Engineer: What is the target, and where does the binder sit?

Analyst: The target is a DoxX family membrane protein, possibly just one domain of it. The binder, a nanobody, is modelled against helices and loops from the middle and both ends of that chain. All structures and binding effects here are computed predictions, not experimental measurements.

Engineer: The target sequence is: MNENIGHLVALIYGVPFIWIGVKHFIDPEWFEPIVPEILGSARFWVYASGAFEILLGIGIIHPMYRSEAALGMALMLIALYWANLNMWINDIPIGGNTFSNRAHVLRGIIQAALIGAALWIGDWIPSRR

The starting nanobody is: QVQLVESGGGLVQPGGSLRLSCAASGFVFSLKWMAWFRQAPGKEREGVSWLKIGYGYTTYVDSVKDRFTISRHNANNTVYLQMNMLKPEDTAIYYCAAKPSPLSLLGAEDFDYWGQGTQVTVSS

Folding the sequences together gives this model.
């Protein structure tokens, strides 16, 4: 992998996650409705996931810890898809709106791509040249 | 399946320079980190310098910062350690090490492949 391209891709990937993690602390109420009821306190889980997103985003940007952070990000994205699946199955509104089946399918495709990108950025996917 | 062969050791006066080489052969495309360790007489093996393959990230133990430089030549799978301003305290057997894991665990126990070592002696 070209060293400069790898750093750029890590920035493009990590910075948005840091931003969305900060948003969890600024406006936790926006995120609380999608937390599955079985988990209990929605506010706690919004704050916890926000902290993880910030730490893992920073870790992806740092070349020394990128592999660990990318693995953590992939695992977190898998876990967070449970909340997205809950929203789809129960038709939970976000911002007063519900989403079509097509929008949820697109969300799932994007989620899979983000998981794959994280694993690729962290050098977890075997590269055959 | 990976072999590491060090070279470039020798006797040098204080303030002098040496360049160590570590040639890797075999299943080398699997390697994610390469490193130099050293062991002085009567002391435990200690890490000196580490290089993350691909991104080119390097790090050093504090005692050799600004004096030693680790580098890699992609075409021949060789890692170098340029040692400048050598001190008697740098006298040791220097070992090349490598591992296929990308994780940032960098102790001697975390490296899978080792060379035979090359002696560096800094003496007036």
């Amino acid at each position: 992998m070209n060293e400069n391209i790898g750093h750029l891709v890590a920035l493009i990937y990590g910075v948005p996650f840091i931003w969305i993690g900060v948003k969890h602390f600024i406006d936790p109420e926006w995120f609380e409705p999608i937390v599955p009821e079985i988990l209990g306190s929605a506010r706690f889980w919004v704050y916890a996931s926000g902290a993880f997103e910030i730490l893992l985003g920073i870790g992806i940007i740092h070349p020394m810890y990128r592999s660990e952070a990318a693995l953590g990000m992939a695992l977190m994205l898998i876990a967070l898809y449970w909340a997205n699946l809950n929203m789809w199955i129960n038709d939970i509104p976000i911002g007063g709106n519900t989403f079509s089946n097509r929008a949820h399918v697109l969300r799932g495709i994007i989620q899979a791509a983000l998981i794959g990108a994280a694993l690729w950025i962290g050098d977890w996917i075997p590269s055959r040249r | 399946q990976v072999q590491l062969v060090e070279s470039g050791g020798g006797l040098v006066q204080p303030g002098g320079s040496l360049r160590l080489s570590c040639a890797a052969s075999g299943f080398v495309f699997s390697l994610k980190w390469m490193a130099w360790f050293r062991q002085a007489p009567g002391k435990e093996r200690e890490g000196v310098s580490w290089l993350k393959i691909g991104y080119g990230y390097t790090t050093y133990v504090d005692s050799v910062k600004d004096r030693f430089t680790i580098s890699r030549h992609n075409a021949n799978n060789t890692v170098y350690l340029q040692m400048n301003m050598l001190k008697p305290e740098d006298t040791a057997i220097y070992y090349c090490a490598a591992k296929p894991s990308p994780l940032s665990l960098l102790g001697a126990e975390d490296f899978d492949y080792w060379g035979q070592g090359t002696q560096v002696t800094v003496s007036s």

The first step is F29D, in the binder's CDR1. What happens?

Analyst: F29 only grazes the target's R128. The substitution ranks higher and becomes the running best. D29 rests against the target's R129, so a negative charge may suit this arginine-rich tail.

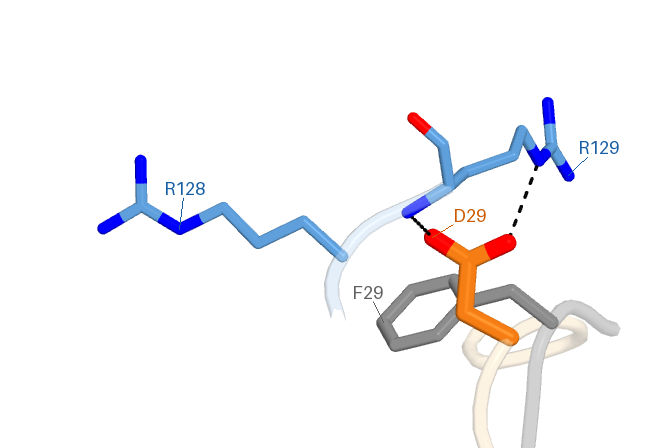
F29D near target R128 and R129, with the old side chain gray, the new one orange and target residues blue. Throughout, dashed lines are the polar contacts of just the one model drawn; only those that persist from model to model count as bonds in the text.

Engineer: What about G54M, in CDR2?

Analyst: The glycine makes faint contact with target M1 and E3. With methionine, the design is predicted to bind better, and the substitution is kept. M54 lies against target D123, while the binder's Y55 gains contact with target G6 and H7. A long side chain probably fills space that glycine leaves empty.

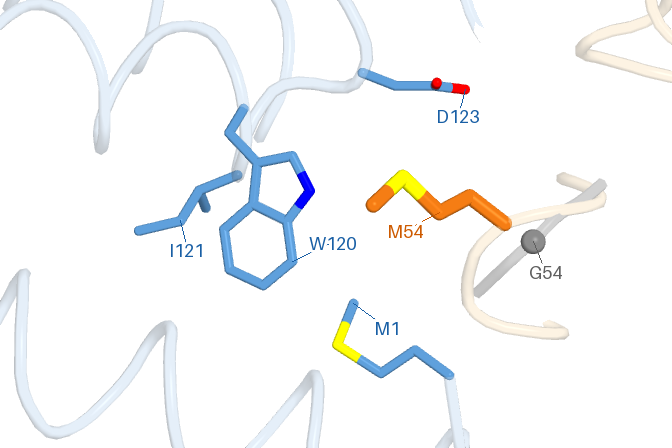
G54M with target M1, W120, I121 and D123.

Engineer: And Y57H, in the same loop?

Analyst: Y57 covers the target's H62, P63 and M64. Histidine ranks lower, so tyrosine stays. H57 still meets P63 and M64 but loses H62. Its smaller, more polar ring is likely a poorer partner for the nonpolar proline and methionine.

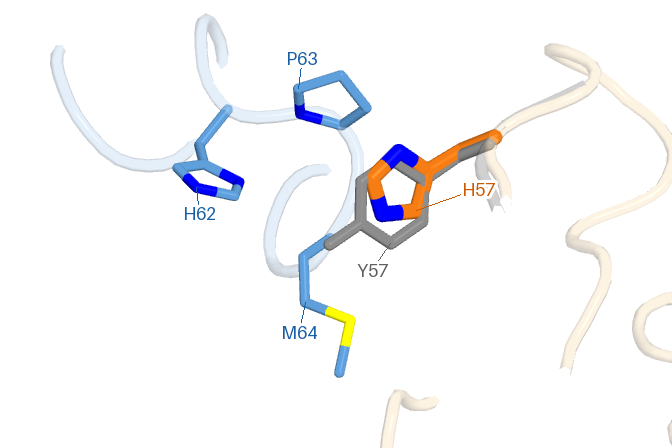
Y57H beside target H62, P63 and M64.

Engineer: How does Y55E fare, also in CDR2?

Analyst: Y55 touches target G6, H7 and R66. It hydrogen-bonds to the backbone of target I121 and, through its own backbone, to H7. Glutamate is expected to help and joins the running best. E55 retains the H7 contact and bond and reaches target P63. Elsewhere, binder K52 gains a hydrogen bond to the target's M64 backbone, while binder D29 eases off R129. Removing the bulky ring may let CDR2 settle closer to the target's central loop.

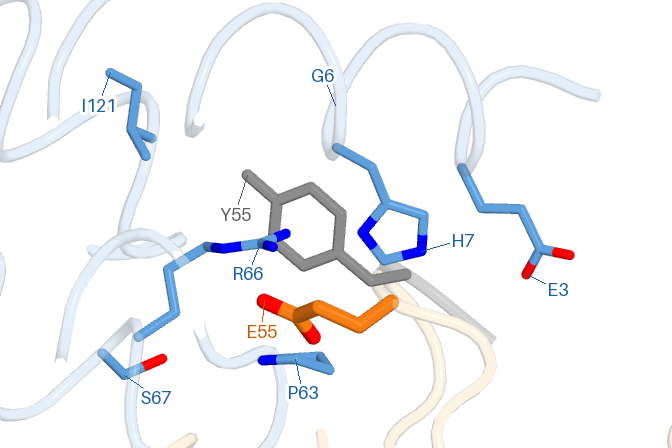
Y55E among target E3, G6, H7, P63, R66, S67 and I121.

Engineer: What does L103R do in CDR3?

Analyst: L103 sits against target E68 and W124. By the model, the arginine version is less likely to bind, and it is dropped. R103 hardly reaches either residue, and K52 loses its bond to M64. Although an opposite charge looks attractive beside E68, this spot seems to favor leucine's nonpolar fit against the tryptophan.

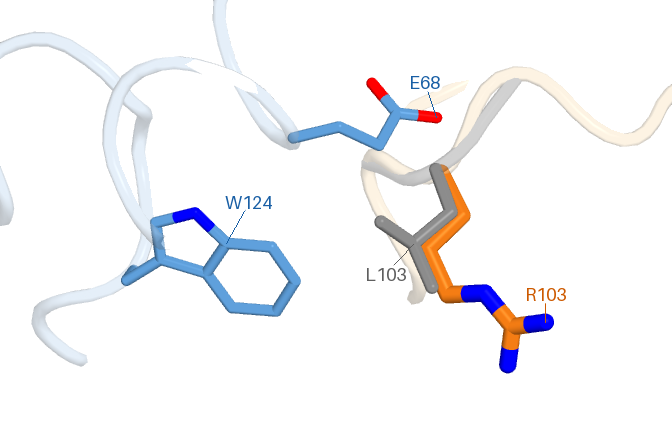
L103R with target E68 and W124.

Engineer: And its neighbor, S104D?

Analyst: S104 touches target M64 and hydrogen-bonds to target E68 through both backbone and side chain. Aspartate is expected to hurt, so serine remains. D104 contacts both residues and keeps the backbone bond, but the side-chain bond goes, as does the K52 bond to M64. The likely problem is that a hydrogen-bond donor gives way to a negative charge beside the negative E68.

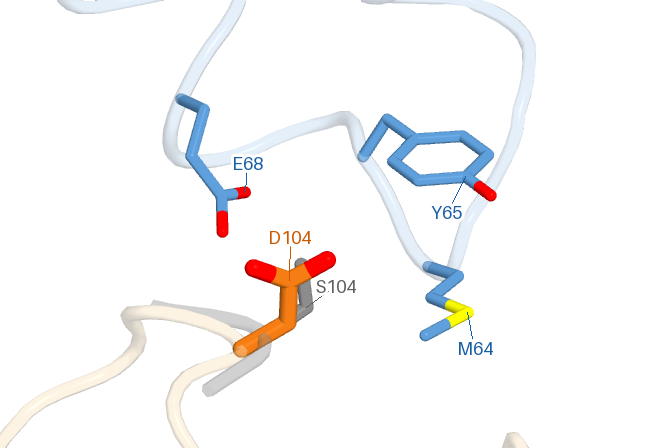
S104D beside target M64, Y65 and E68.

Engineer: What comes of S30A, in CDR1?

Analyst: S30 has no lasting contact with the target. The ranking is about the same, and the running best stands. Alanine makes no lasting contact either, which probably explains the indifference.

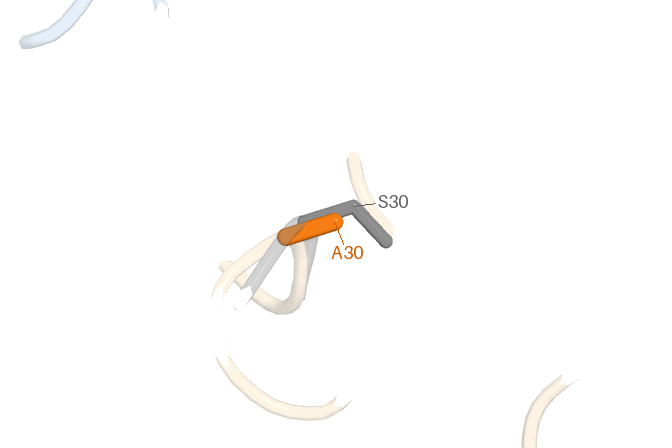
S30A, with no target residue near enough to be drawn.

Engineer: Back in CDR2, what about M54R?

Analyst: M54 leans on target D123. Predicted binding is essentially unchanged, so methionine stays. R54 touches target M1 and D123, forms a salt bridge with D123 and hydrogen-bonds to the target's W120 backbone. Those additions bring no evident gain, perhaps because stripping water from charged groups offsets their pairing.

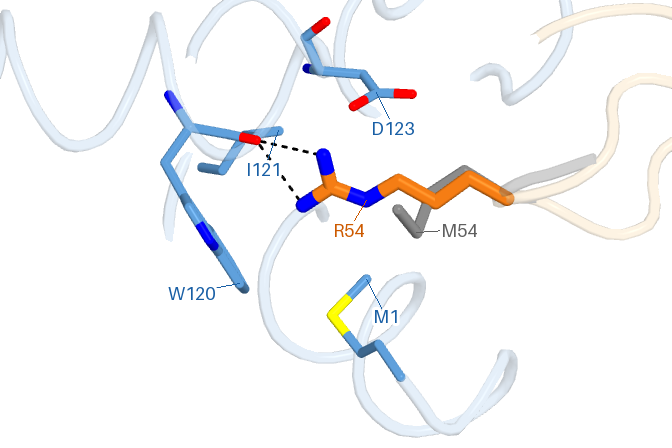
M54R with target M1, W120, I121 and D123.

Engineer: How about P100T, in CDR3?

Analyst: P100 does not steadily engage the target. Threonine ranks about level and is not adopted. It finds no steady partner either, and the loop apparently tolerates losing proline's rigidity here.

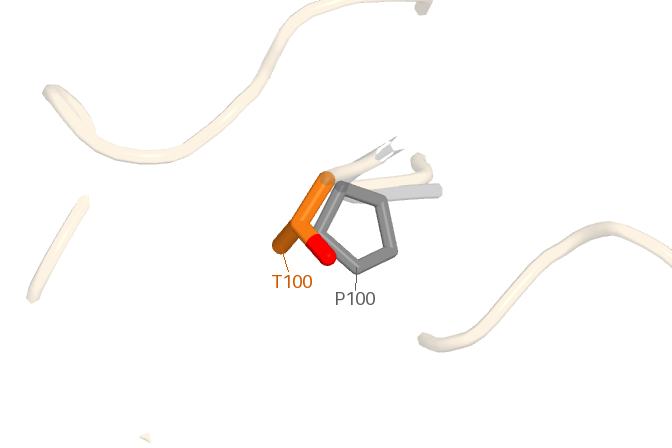
P100T, with no target residue close enough to show.

Engineer: What happens with S104Y?

Analyst: Serine has its contact with target M64 and its hydrogen bonds to E68. The tyrosine design is predicted to bind worse and is set aside. Y104 preserves the M64 contact and the backbone bond, but the side-chain bond disappears, along with the K52 bond to M64. Tyrosine also has a hydroxyl, but presumably holds it too far out to stand in for serine's.

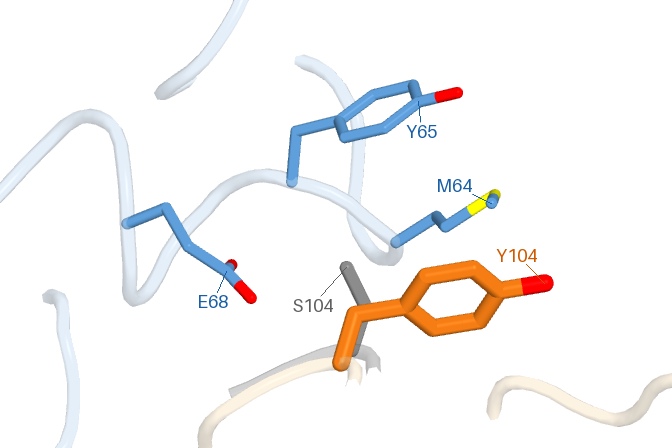
S104Y near target M64, Y65 and E68.

Engineer: D29F reverses the first step. How does it compare?

Analyst: In the running best, D29 now only brushes target R129. The reversal makes little difference to the ranking, so aspartate is retained. F29 brushes R129 just as lightly. The earlier advantage may have depended on the closer contact that faded with Y55E, suggesting that a substitution's value can shift as the rest of the binder changes.

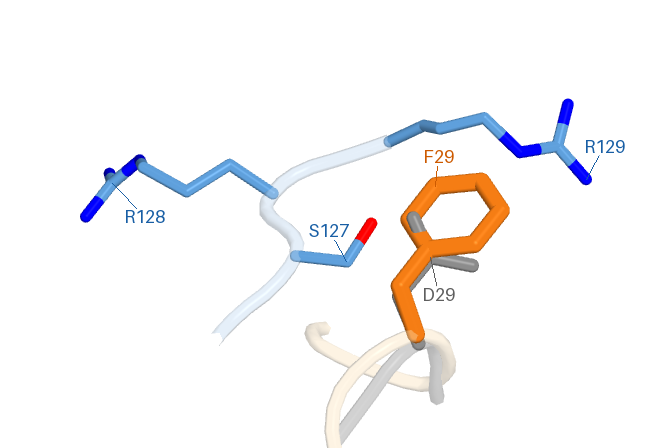
D29F with target S127, R128 and R129.

Engineer: And E55D, in CDR2?

Analyst: E55 lies against target H7 and P63, with its backbone bonded to H7. The shorter acid ranks lower, and glutamate stays. D55 keeps that bond and the P63 contact, and even adds a salt bridge to target R66. However, it no longer nestles against H7, and K52 loses its bond to M64. Reach and fit seem to matter more here than a charge pair.

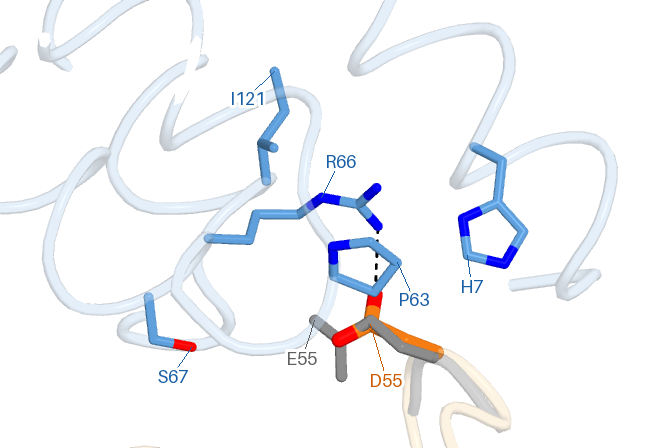
E55D among target H7, P63, R66, S67 and I121.

Engineer: What does Y57F do?

Analyst: Tyrosine spans target H62, P63 and M64. The model finds phenylalanine about as likely to bind, leaving the running best unchanged. F57 holds P63 and M64 without H62. Both the hydroxyl and the H62 contact therefore look dispensable, so losing H62 is unlikely to explain the histidine result alone.

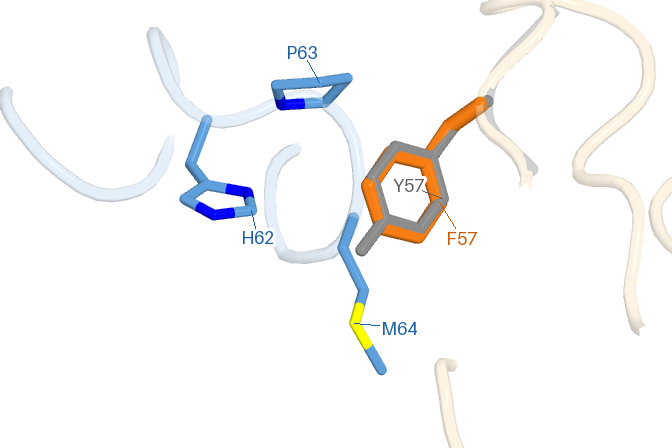
Y57F beside target H62, P63 and M64.

Engineer: And Y57Q?

Analyst: This takes the ring off that same H62, P63 and M64 patch. The design ranks far lower and is discarded. Q57 still touches P63 and M64, while the K52 bond to M64 is lost. Glutamine has the same partners as phenylalanine, so the difference probably lies in the kind of contact: a flexible polar amide replaces a broad aromatic face poorly.

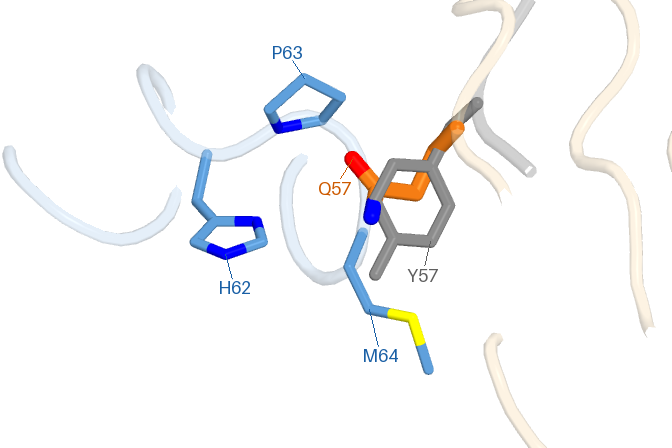
Y57Q with target H62, P63 and M64.

Engineer: In CDR3, how does S104P fare?

Analyst: S104 rests on target M64 and holds E68 by backbone and hydroxyl. Proline is predicted to bind far worse, so serine is kept. P104 touches target M64, Y65 and E68 but forms neither hydrogen bond. Elsewhere, binder K32 picks up target R129, and M54 picks up R128 and R129. Proline lacks both a backbone NH and a hydroxyl, and the added contacts apparently cannot make up for that.

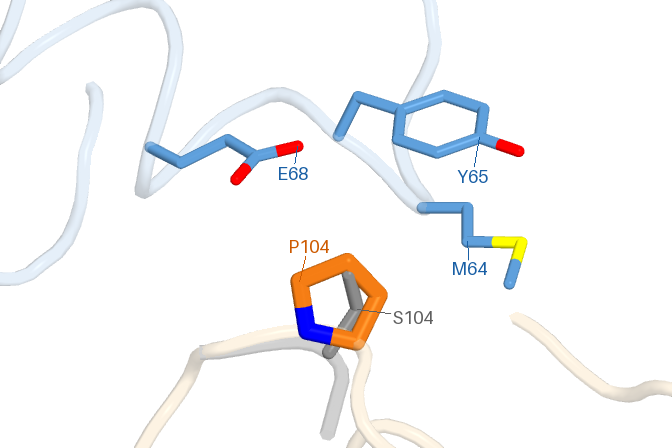
S104P near target M64, Y65 and E68.

Engineer: What about Y57W, in CDR2?

Analyst: The comparison is again with tyrosine on target H62, P63 and M64. Tryptophan is expected neither to help nor to hurt appreciably, and tyrosine remains. W57 covers the same residues, consistent with a patch that accepts a large, mostly nonpolar ring but offers nothing for extra size.

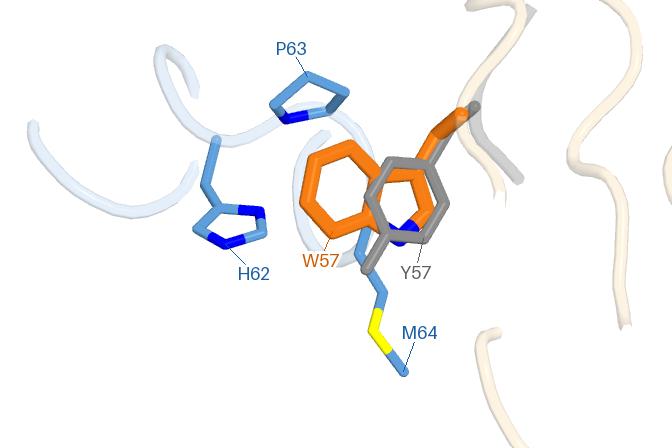
Y57W beside target H62, P63 and M64.

Engineer: Which design is best overall?

Analyst: The one carrying F29D, G54M and Y55E. It ranks far higher than the start, though its predicted interface is only moderately confident.

Its sequence is: QVQLVESGGGLVQPGGSLRLSCAASGFVDSLKWMAWFRQAPGKEREGVSWLKIMEGYTTYVDSVKDRFTISRHNANNTVYLQMNMLKPEDTAIYYCAAKPSPLSLLGAEDFDYWGQGTQVTVSS

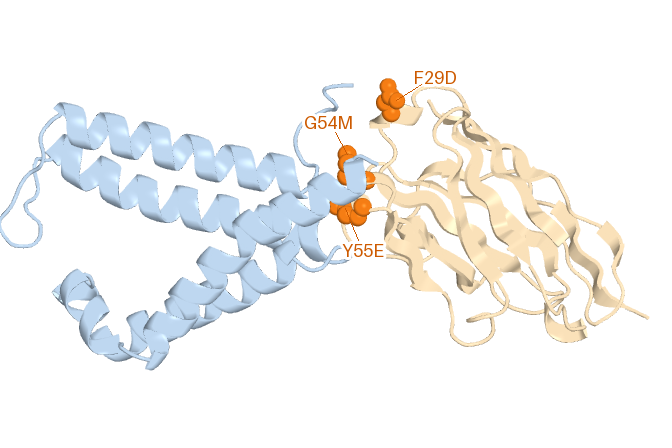
The whole final complex, with the target pale blue, the binder pale orange and the side chains changed by F29D, G54M and Y55E as orange spheres.

Engineer: So what does this target want from a binder?

Analyst: The predictions favor an interface carried mainly by CDR2 and CDR3. In CDR2, they favor a large aromatic at 57 over target P63 and M64, glutamate at 55 against H7 and P63, and a long side chain such as methionine or arginine at 54 beside D123. In CDR3, they favor leucine at 103 against target W124 and serine at 104, donating hydrogen bonds to E68 from backbone and hydroxyl.

Other binder residues support the modelled interface but are never varied. K32 forms a salt bridge with target D123, K52 bonds to S67 and the P63 and M64 backbone, G56 bonds through its backbone to E3, and P102 rests on S67 and W124. Binder positions 30 and 100 look tolerant, as does 29 in the final setting.

The predictions disfavor histidine and especially glutamine at 57, a shorter acid at 55, arginine at 103, and an acid, a bulky ring or above all proline at 104.